# Fitting a minibinder to a bacterial DUF4365 domain-containing protein

The site on this bacterial DUF4365 domain-containing protein posed a mixed chemical problem. Arginines and a lysine lay toward one end, acidic residues toward the other, and hydrophobic side chains in between. A binder had to cover the oily middle while accommodating opposite charges on either side.

Target sequence: MTIRQSRPYIIGRRGELIAELFLQDLNPSFVAKPTTDFGYDFFVGFPNSDGGINNYAVQVKATERPVPSSVPISTTIYERLTHSNIPALLLVIDVKQNRLFYSWLKSESTGGSRKVNTIMVPVKEIDDVAEEELRKLLAG

Starting minibinder, 67 residues: MTARQIRQRDRILAPLVRKHGIDTNSKNFRALREYAEVAIEEGESDEDTIEGALNIIDLAERQARKQ

Predicted complex (target, then binder):
């Protein structure tokens, strides 16, 4: 991008770097940032008990404001992530207080509600307990 | 980045690396350098660049304590 997008772009990049460091600390097999727009910021793999790799798509949102219990996601982005055959993880990052939140994005019926531009996704803060649960789920 | 921007990056990061004991061969340093380069190229002030670098450092320190 040759034109500066000001503060929102910089905050987004900060969030992506924080997310990358967080994901690397979960002991993945790999953390990749796609060069092609697949609708997510990271593609990650975690070792499983069968000797293989469980793969996940990760979308990152960053904000300078406190993260509410539910966050808005563009319907277009939500559908791209949930209609994929790859499980999708949303990370939401408060870059002012350095607090991380997550949600597993599940495919929902949207046939009667496609008229809305955004979907409210509930999120849970990643504390030590939630991080350990996440580690186990990613491996599982 | 121009030579001036590289000097600006190094001037901002060197005190932070020293104060926080950051291994310059680590993933943490790579993230700090990448962030500072993005912020500088986008014209962010030194103060705002330092703020973002400190956020990254804070995450790294919290994760190191969990071992």
């Amino acid at each position: 991008m040759t034109i500066r997008q000001s503060r929102p772009y910089i905050i987004g990049r900060r969030g992506e770097l924080i997310a990358e460091l967080f994901l690397q600390d979960l002991n993945p097999s790999f953390v990749a940032k796609p060069t092609t727009d697949f609708g997510y910021d990271f593609f990650v793999g975690f070792p499983n008990s069968d000797g293989g790799i469980n793969n996940y798509a990760v979308q990152v949102k960053a904000t300078e404001r406190p993260v509410p219990s539910s966050v808005p996601i563009s319907t277009t982005i939500y559908e791209r992530l949930t209609h994929s055959n790859i499980p999708a993880l949303l990370l939401v990052i408060d870059v002012k207080q350095n607090r991380l939140f997550y949600s597993w994005l599940k495919s929902e019926s949207t046939g009667g509600s496609r008229k809305v531009n955004t979907i409210m996704v509930p999120v849970k803060e990643i504390d030590d307990v939630a991080e350990e649960e996440l580690r186990k789920l990613l491996a599982g | 980045m121009t030579a001036r921007q590289i000097r600006q990056r190094d001037r901002i990061l060197a005190p932070l690396v020293r104060k926080h004991g950051i291994d310059t061969n680590s993933k943490n340093f790579r993230a700090l350098r990448e962030y500072a380069e993005v912020a500088i190229e986008e014209g962010e002030s030194d103060e705002d660049t330092i703020e973002g670098a400190l956020n990254i450092i804070d995450l790294a320190e919290r994760q190191a304590r969990k071992q």

The binder met this surface with its second and third helices and the loop joining them. A script chose the mutations, and each candidate was built from the running best and compared with it. All structures and binding outcomes here were computed, and none came from an experiment.

## 1. N55L

Mutation N55L sent predicted affinity sharply down. In the binder's third helix, N55 had hydrogen-bonded to target R14 and the backbone of V95, and through its own backbone to N98. Leucine's side chain cannot form hydrogen bonds, a plausible cause, although the candidate gave no reliable bound structure to inspect.

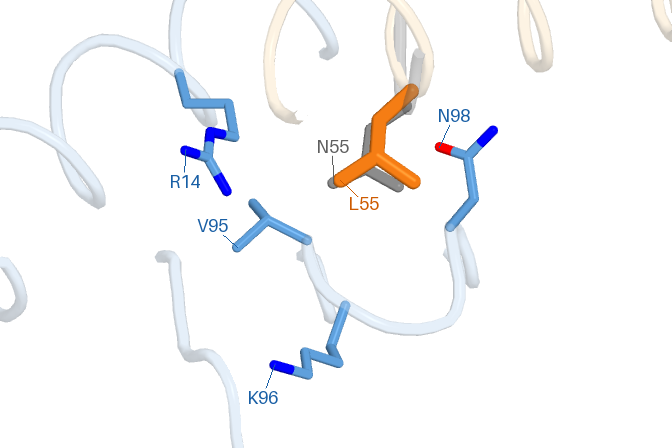
Binder N55L near target R14, V95, K96 and N98, with the old side chain gray, the new one orange and target residues blue. These views use one predicted model apiece and draw its polar contacts as dashes; only those that persist from model to model count as bonds in the text.

## 2. D48E

With D48E, the modelled interaction was essentially undisturbed. Binder D48, in the third helix, had only grazed target R7 and R14. The longer glutamate reached a salt bridge with target R4, but an ion pair with a loop residue may be worth little. The mutation was not kept.

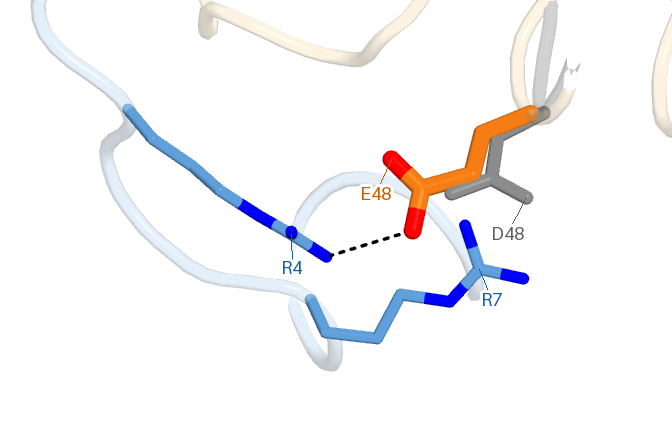
Binder D48E with target R4 and R7.

## 3. Y35D and V38L

Owing to Y35D and V38L together, the predicted complex weakened greatly. On the second helix, binder Y35 had rested against target I10, R14 and L17 and hydrogen-bonded to R14. Aspartate formed a salt bridge with R14 and still touched L17, but lost I10. Binder L38 lay against target R13, as valine had. Elsewhere, binder E51 lost target R7 and binder L59 lost target I18. Poorer packing may have outweighed the new ion pair, but neither mutation could be blamed individually.

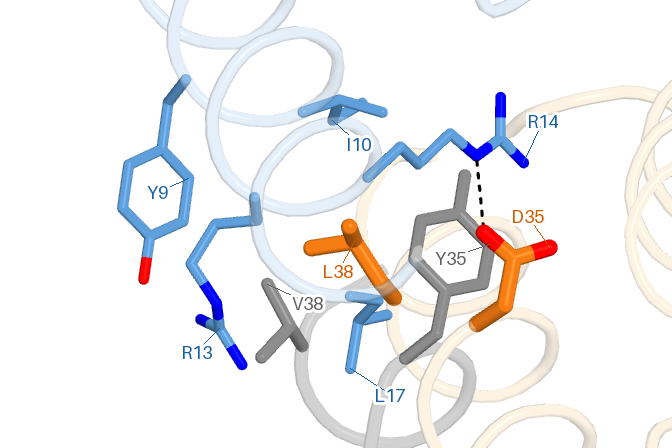
Binder Y35D and V38L with target Y9, I10, R13, R14 and L17.

## 4. L59K

L59K brought a large drop in predicted affinity. Binder L59, on the third helix, had sat against target I18 in the hydrophobic middle of the site. No dependable binding geometry emerged with lysine, probably because its charge would have to shed water among nonpolar neighbours.

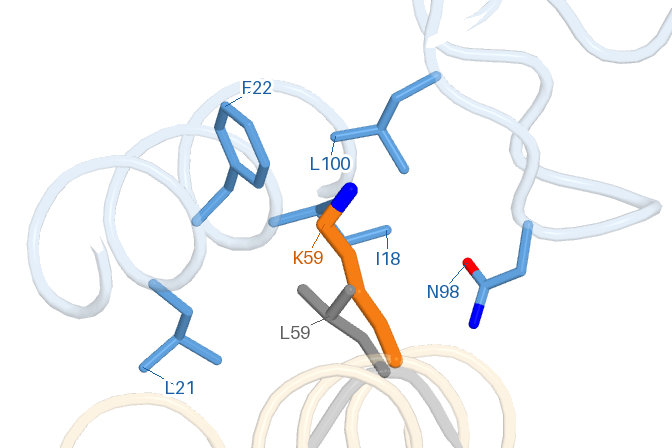
Binder L59K, laid onto the earlier design's pose, with target I18, L21, F22, N98 and L100.

## 5. A31M and R62I

Due to the pair A31M and R62I, the modelled interaction was severely undermined. Binder A31, in the second helix, had touched target L21, while binder R62, in the third, had hydrogen-bonded to the backbone of target N98. Methionine may have crowded the interface, and isoleucine could not supply that bond. With no trustworthy complex, these explanations remained unresolved.

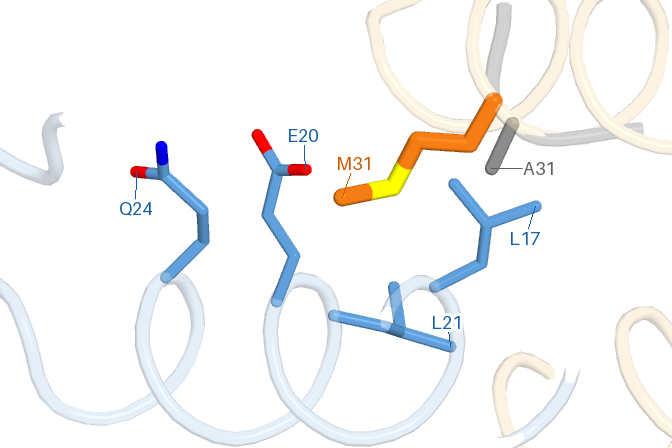
Binder A31M with target L17, E20, L21 and Q24.

## 6. K27D

After K27D, the predicted complex held about as well as before. Binder K27, in the second helix, had leaned on target L21 and Q24 and paired with D25. Aspartate lost the salt bridge and only brushed L21 and Q24. Binder V38 gained contact with target Y9 and binder Q63 bonded to the target's L21 backbone, while binder E51 lost target R7. These shifts may have balanced out. The running best retained lysine.

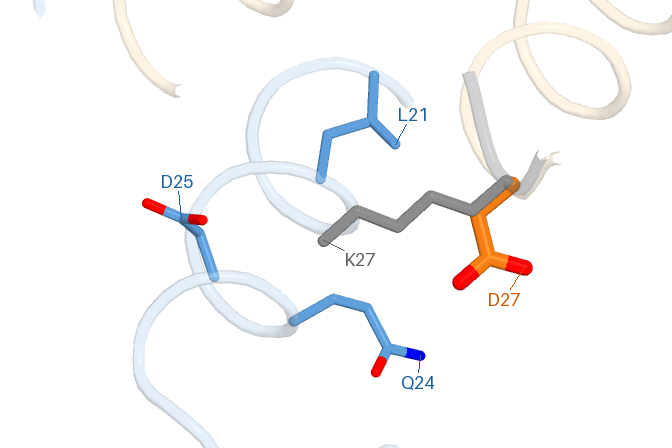
Binder K27D with target L21, Q24 and D25.

## 7. E51R

For E51R, computed affinity fell steeply. Binder E51, on the third helix, had formed salt bridges with target R7 and K96. Arginine brought positive charge to an already positive patch, so repulsion was the likely cause, though the candidate could not be placed on the target with confidence.

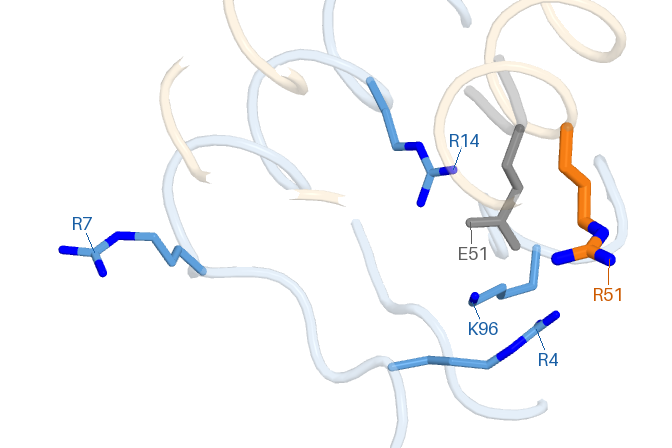
Binder E51R with target R4, R7, R14 and K96.

## 8. K66M

Due to K66M, the predicted interaction became much weaker. Near the end of the third helix, binder K66 had paired with target D128 and E131. Methionine has similar reach but no charge. The bound arrangement became uncertain, suggesting that those salt bridges had helped anchor the helix.

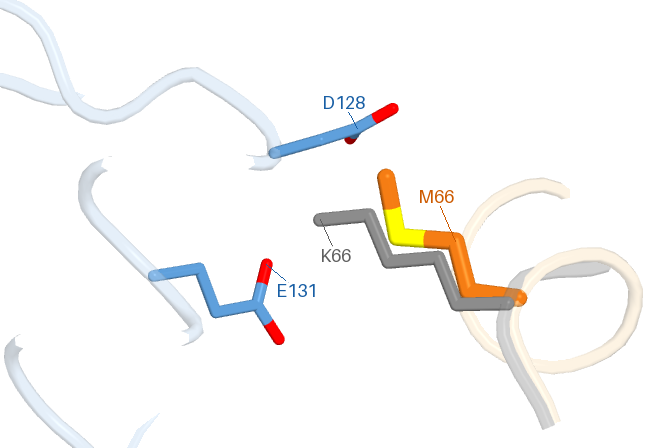
Binder K66M with target D128 and E131.

## 9. Q63R

Owing to Q63R, the modelled complex strengthened. Binder Q63, on the third helix, had simply rested against target D25. Arginine kept that contact, packed against F22 and formed salt bridges with D25 and E131. Its length and charge apparently suited this acidic region, despite the like charge of target R135 nearby.

Binder L59 also gained target N98, and binder R62 bonded to the backbone of target Q97. Binder Y35 lost target L17, binder E51 lost target R7, and binder N55 lost its bond to target V95. This candidate became the running best.

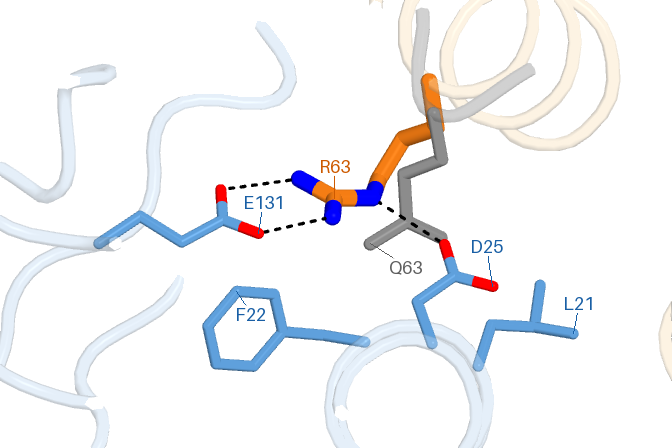
Binder Q63R with target L21, F22, D25 and E131.

## 10. E44Y

Mutation E44Y lowered predicted affinity. From the binder's connecting loop, E44 had paired with target R7 and touched I10. Tyrosine packed against R4 and I10 but gave up the salt bridge. Binder E42 also lost target I10, and binder E51 lost target K96. Aromatic packing seemed a poor exchange for negative charge here.

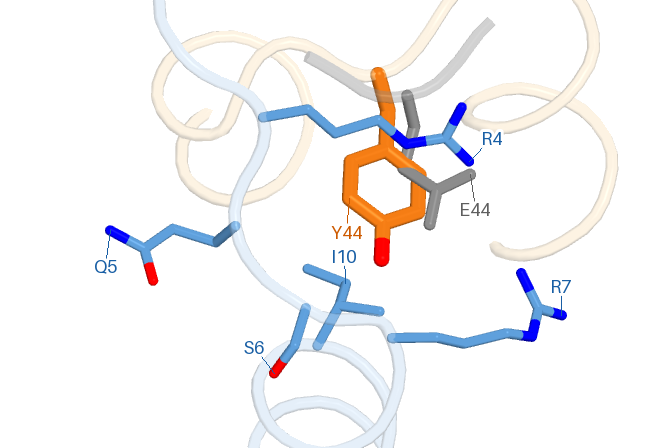
Binder E44Y with target R4, Q5, S6, R7 and I10.

## 11. K27Y

With K27Y, the computed interaction was badly undermined. Tyrosine preserved the contacts of binder K27 with target L21 and Q24, but not the salt bridge to D25. Since K27D had shed that bridge harmlessly, its loss was an insufficient explanation. The bulky ring may have shifted the fit: binder A31 lost target L21, and binder R62 lost its bond to target Q97.

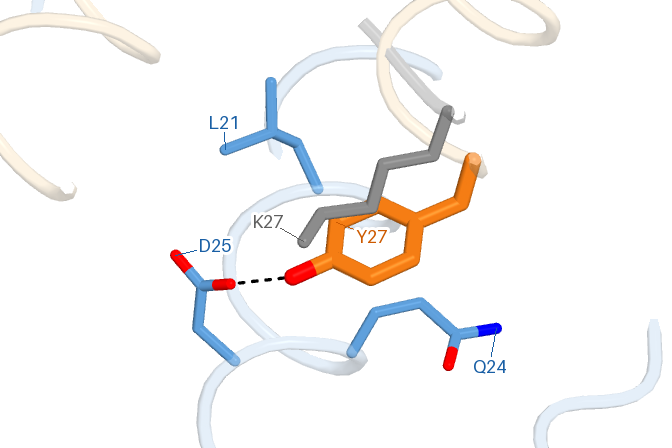
Binder K27Y with target L21, Q24 and D25.

## 12. E51D and N55T

Owing to E51D and N55T combined, the predicted complex weakened substantially. Binder E51 had paired with target K96, whereas the shorter aspartate found no lasting partner. Binder N55 had packed against and hydrogen-bonded to target R14, and bonded to the backbone of K96. Threonine retained only the backbone hydrogen bond to target N98. Reach and geometry probably mattered, though the mutations' separate effects were unknown.

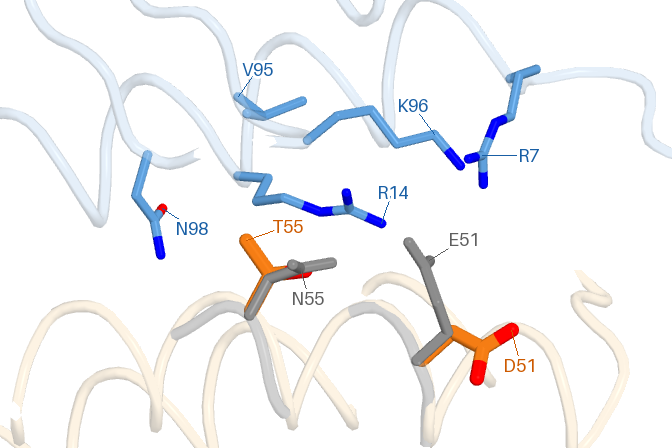
Binder N55T and E51D with target R7, R14, V95, K96 and N98.

## 13. K27Q and I56L

The combination of K27Q and I56L sent modelled affinity far down. Glutamine removed the charge that binder K27 had offered target D25, and leucine reshaped binder I56, a third-helix residue that had scarcely reached target L21. No reliable complex resulted, and the earlier contacts did not explain so large a loss.

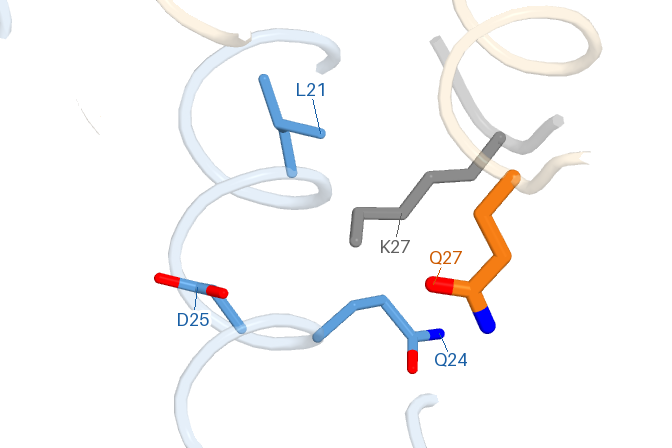
Binder K27Q with target L21, Q24 and D25.

## 14. Y35H and E42H

Due to Y35H and E42H together, the predicted interaction was reinforced. Binder Y35 had packed against target I10 and R14, while histidine only skimmed R14 and L17. Further along the second helix, binder H42 lay against target S6, Y9 and I10, just as glutamate had. Binder N55 lost its packing against target R14. These contacts did not account for the gain, and neither histidine could be credited alone. Both entered the running best.

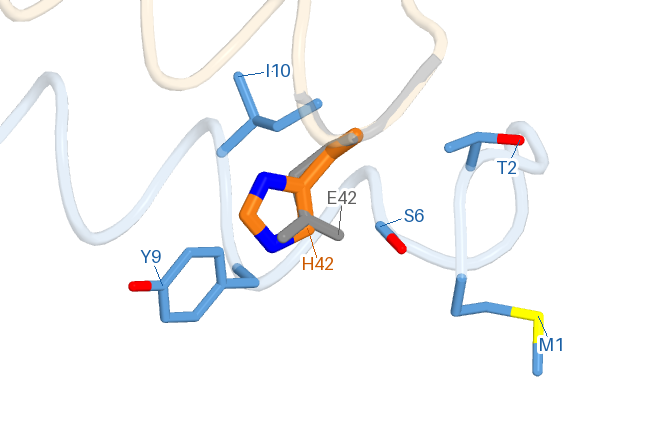
Binder E42H with target M1, T2, S6, Y9 and I10.

## 15. L59F

With L59F, the modelled complex grew stronger. Binder L59 had touched target I18 and N98. Phenylalanine kept both and extended to L21, F22 and L100, although binder R62 lost its bond to the target's N98 backbone. The ring appeared to fill the hydrophobic patch more completely, consistent with lysine's poor showing there. The mutation was carried forward.

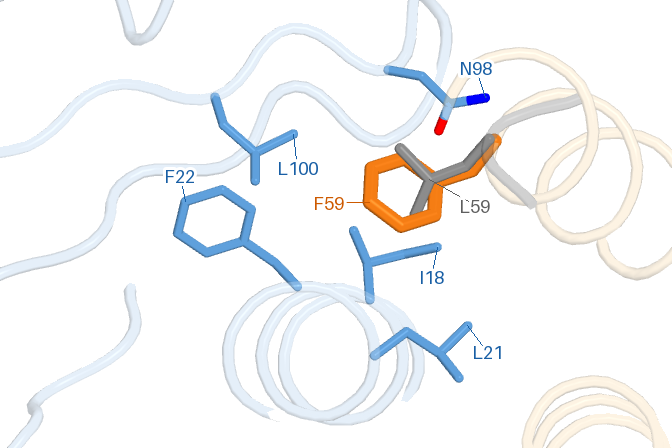
Binder L59F with target I18, L21, F22, N98 and L100.

## 16. I56L

I56L left predicted affinity about level. Binder I56 by then rested against target R14, and leucine added L17 and I18 without a clear benefit. This cast suspicion on K27Q in candidate 13, although the binder had since changed. Isoleucine stayed in the running best.

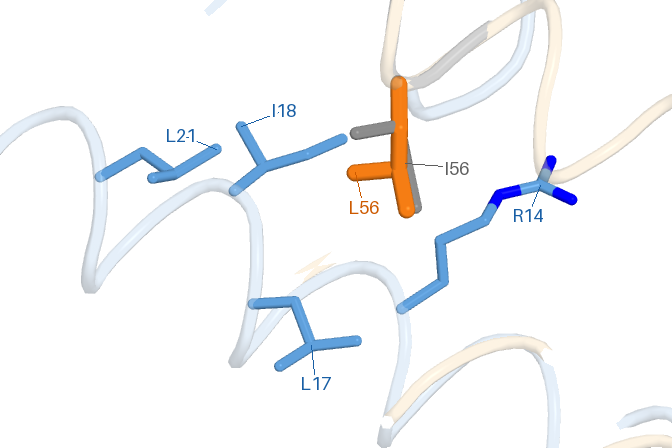
Binder I56L with target R14, L17, I18 and L21.

## 17. E44D

Under E44D, the computed interaction was little changed. Like glutamate, binder D44 paired with target R7 and touched I10. Together with E44Y, this suggested that charge mattered more than length at this loop position. The mutation was not adopted.

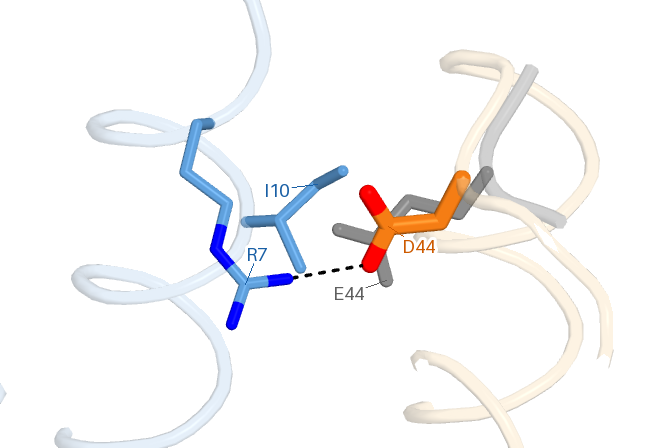
Binder E44D with target R7 and I10.

## 18. D58T

Following D58T, the predicted complex was about as stable as before. Binder D58, on the third helix, had hydrogen-bonded to target N98, which threonine hardly reached. Binder R62 regained its bond to that residue's backbone, perhaps compensating, while binder H42 lost a backbone hydrogen bond with target S6. The running best kept aspartate.

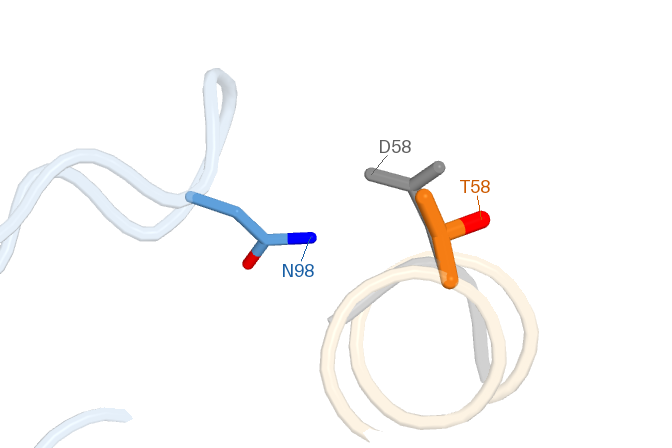
Binder D58T with target N98.

## What the predictions favored

The best design overall was candidate 15, carrying Y35H, E42H, L59F and Q63R. Its predicted binding was far better than the starting design's, and its interface was modelled with confidence.

Final sequence: MTARQIRQRDRILAPLVRKHGIDTNSKNFRALREHAEVAIEHGESDEDTIEGALNIIDFAERRARKQ

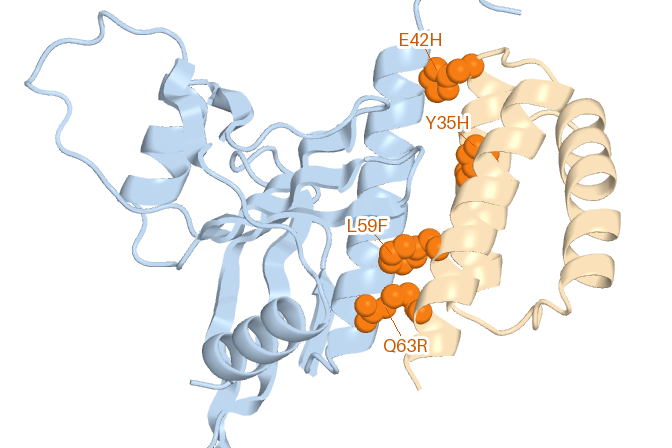
The final complex, with the target pale blue, the binder pale orange and side chains that differ from the start as orange spheres.

In the middle of the site, the predictions favored a large hydrophobic side chain at binder position 59, with phenylalanine covering target I18, L21, F22 and L100. At the acidic end, they favored long, positive side chains: binder R63 for target D25 and E131, and binder K66 for target D128.

Toward the basic end, they favored either acid at binder 44 for target R7, and glutamate at binder 51 for target K96. Asparagine remained the best choice tried at binder 55, finally bonding to target N98 and the V95 backbone. Histidines at binder 35 and 42 helped as a pair, for unclear reasons. Binder positions 48, 56 and 58 tolerated modest substitutions.

The predictions argued against lysine at binder 59, arginine at 51, leucine at 55, tyrosine at 27 or 44, and removing the charge at 66. An added contact alone did not ensure a predicted gain, and the best-explained improvements extended side chains toward neighbours of complementary chemistry.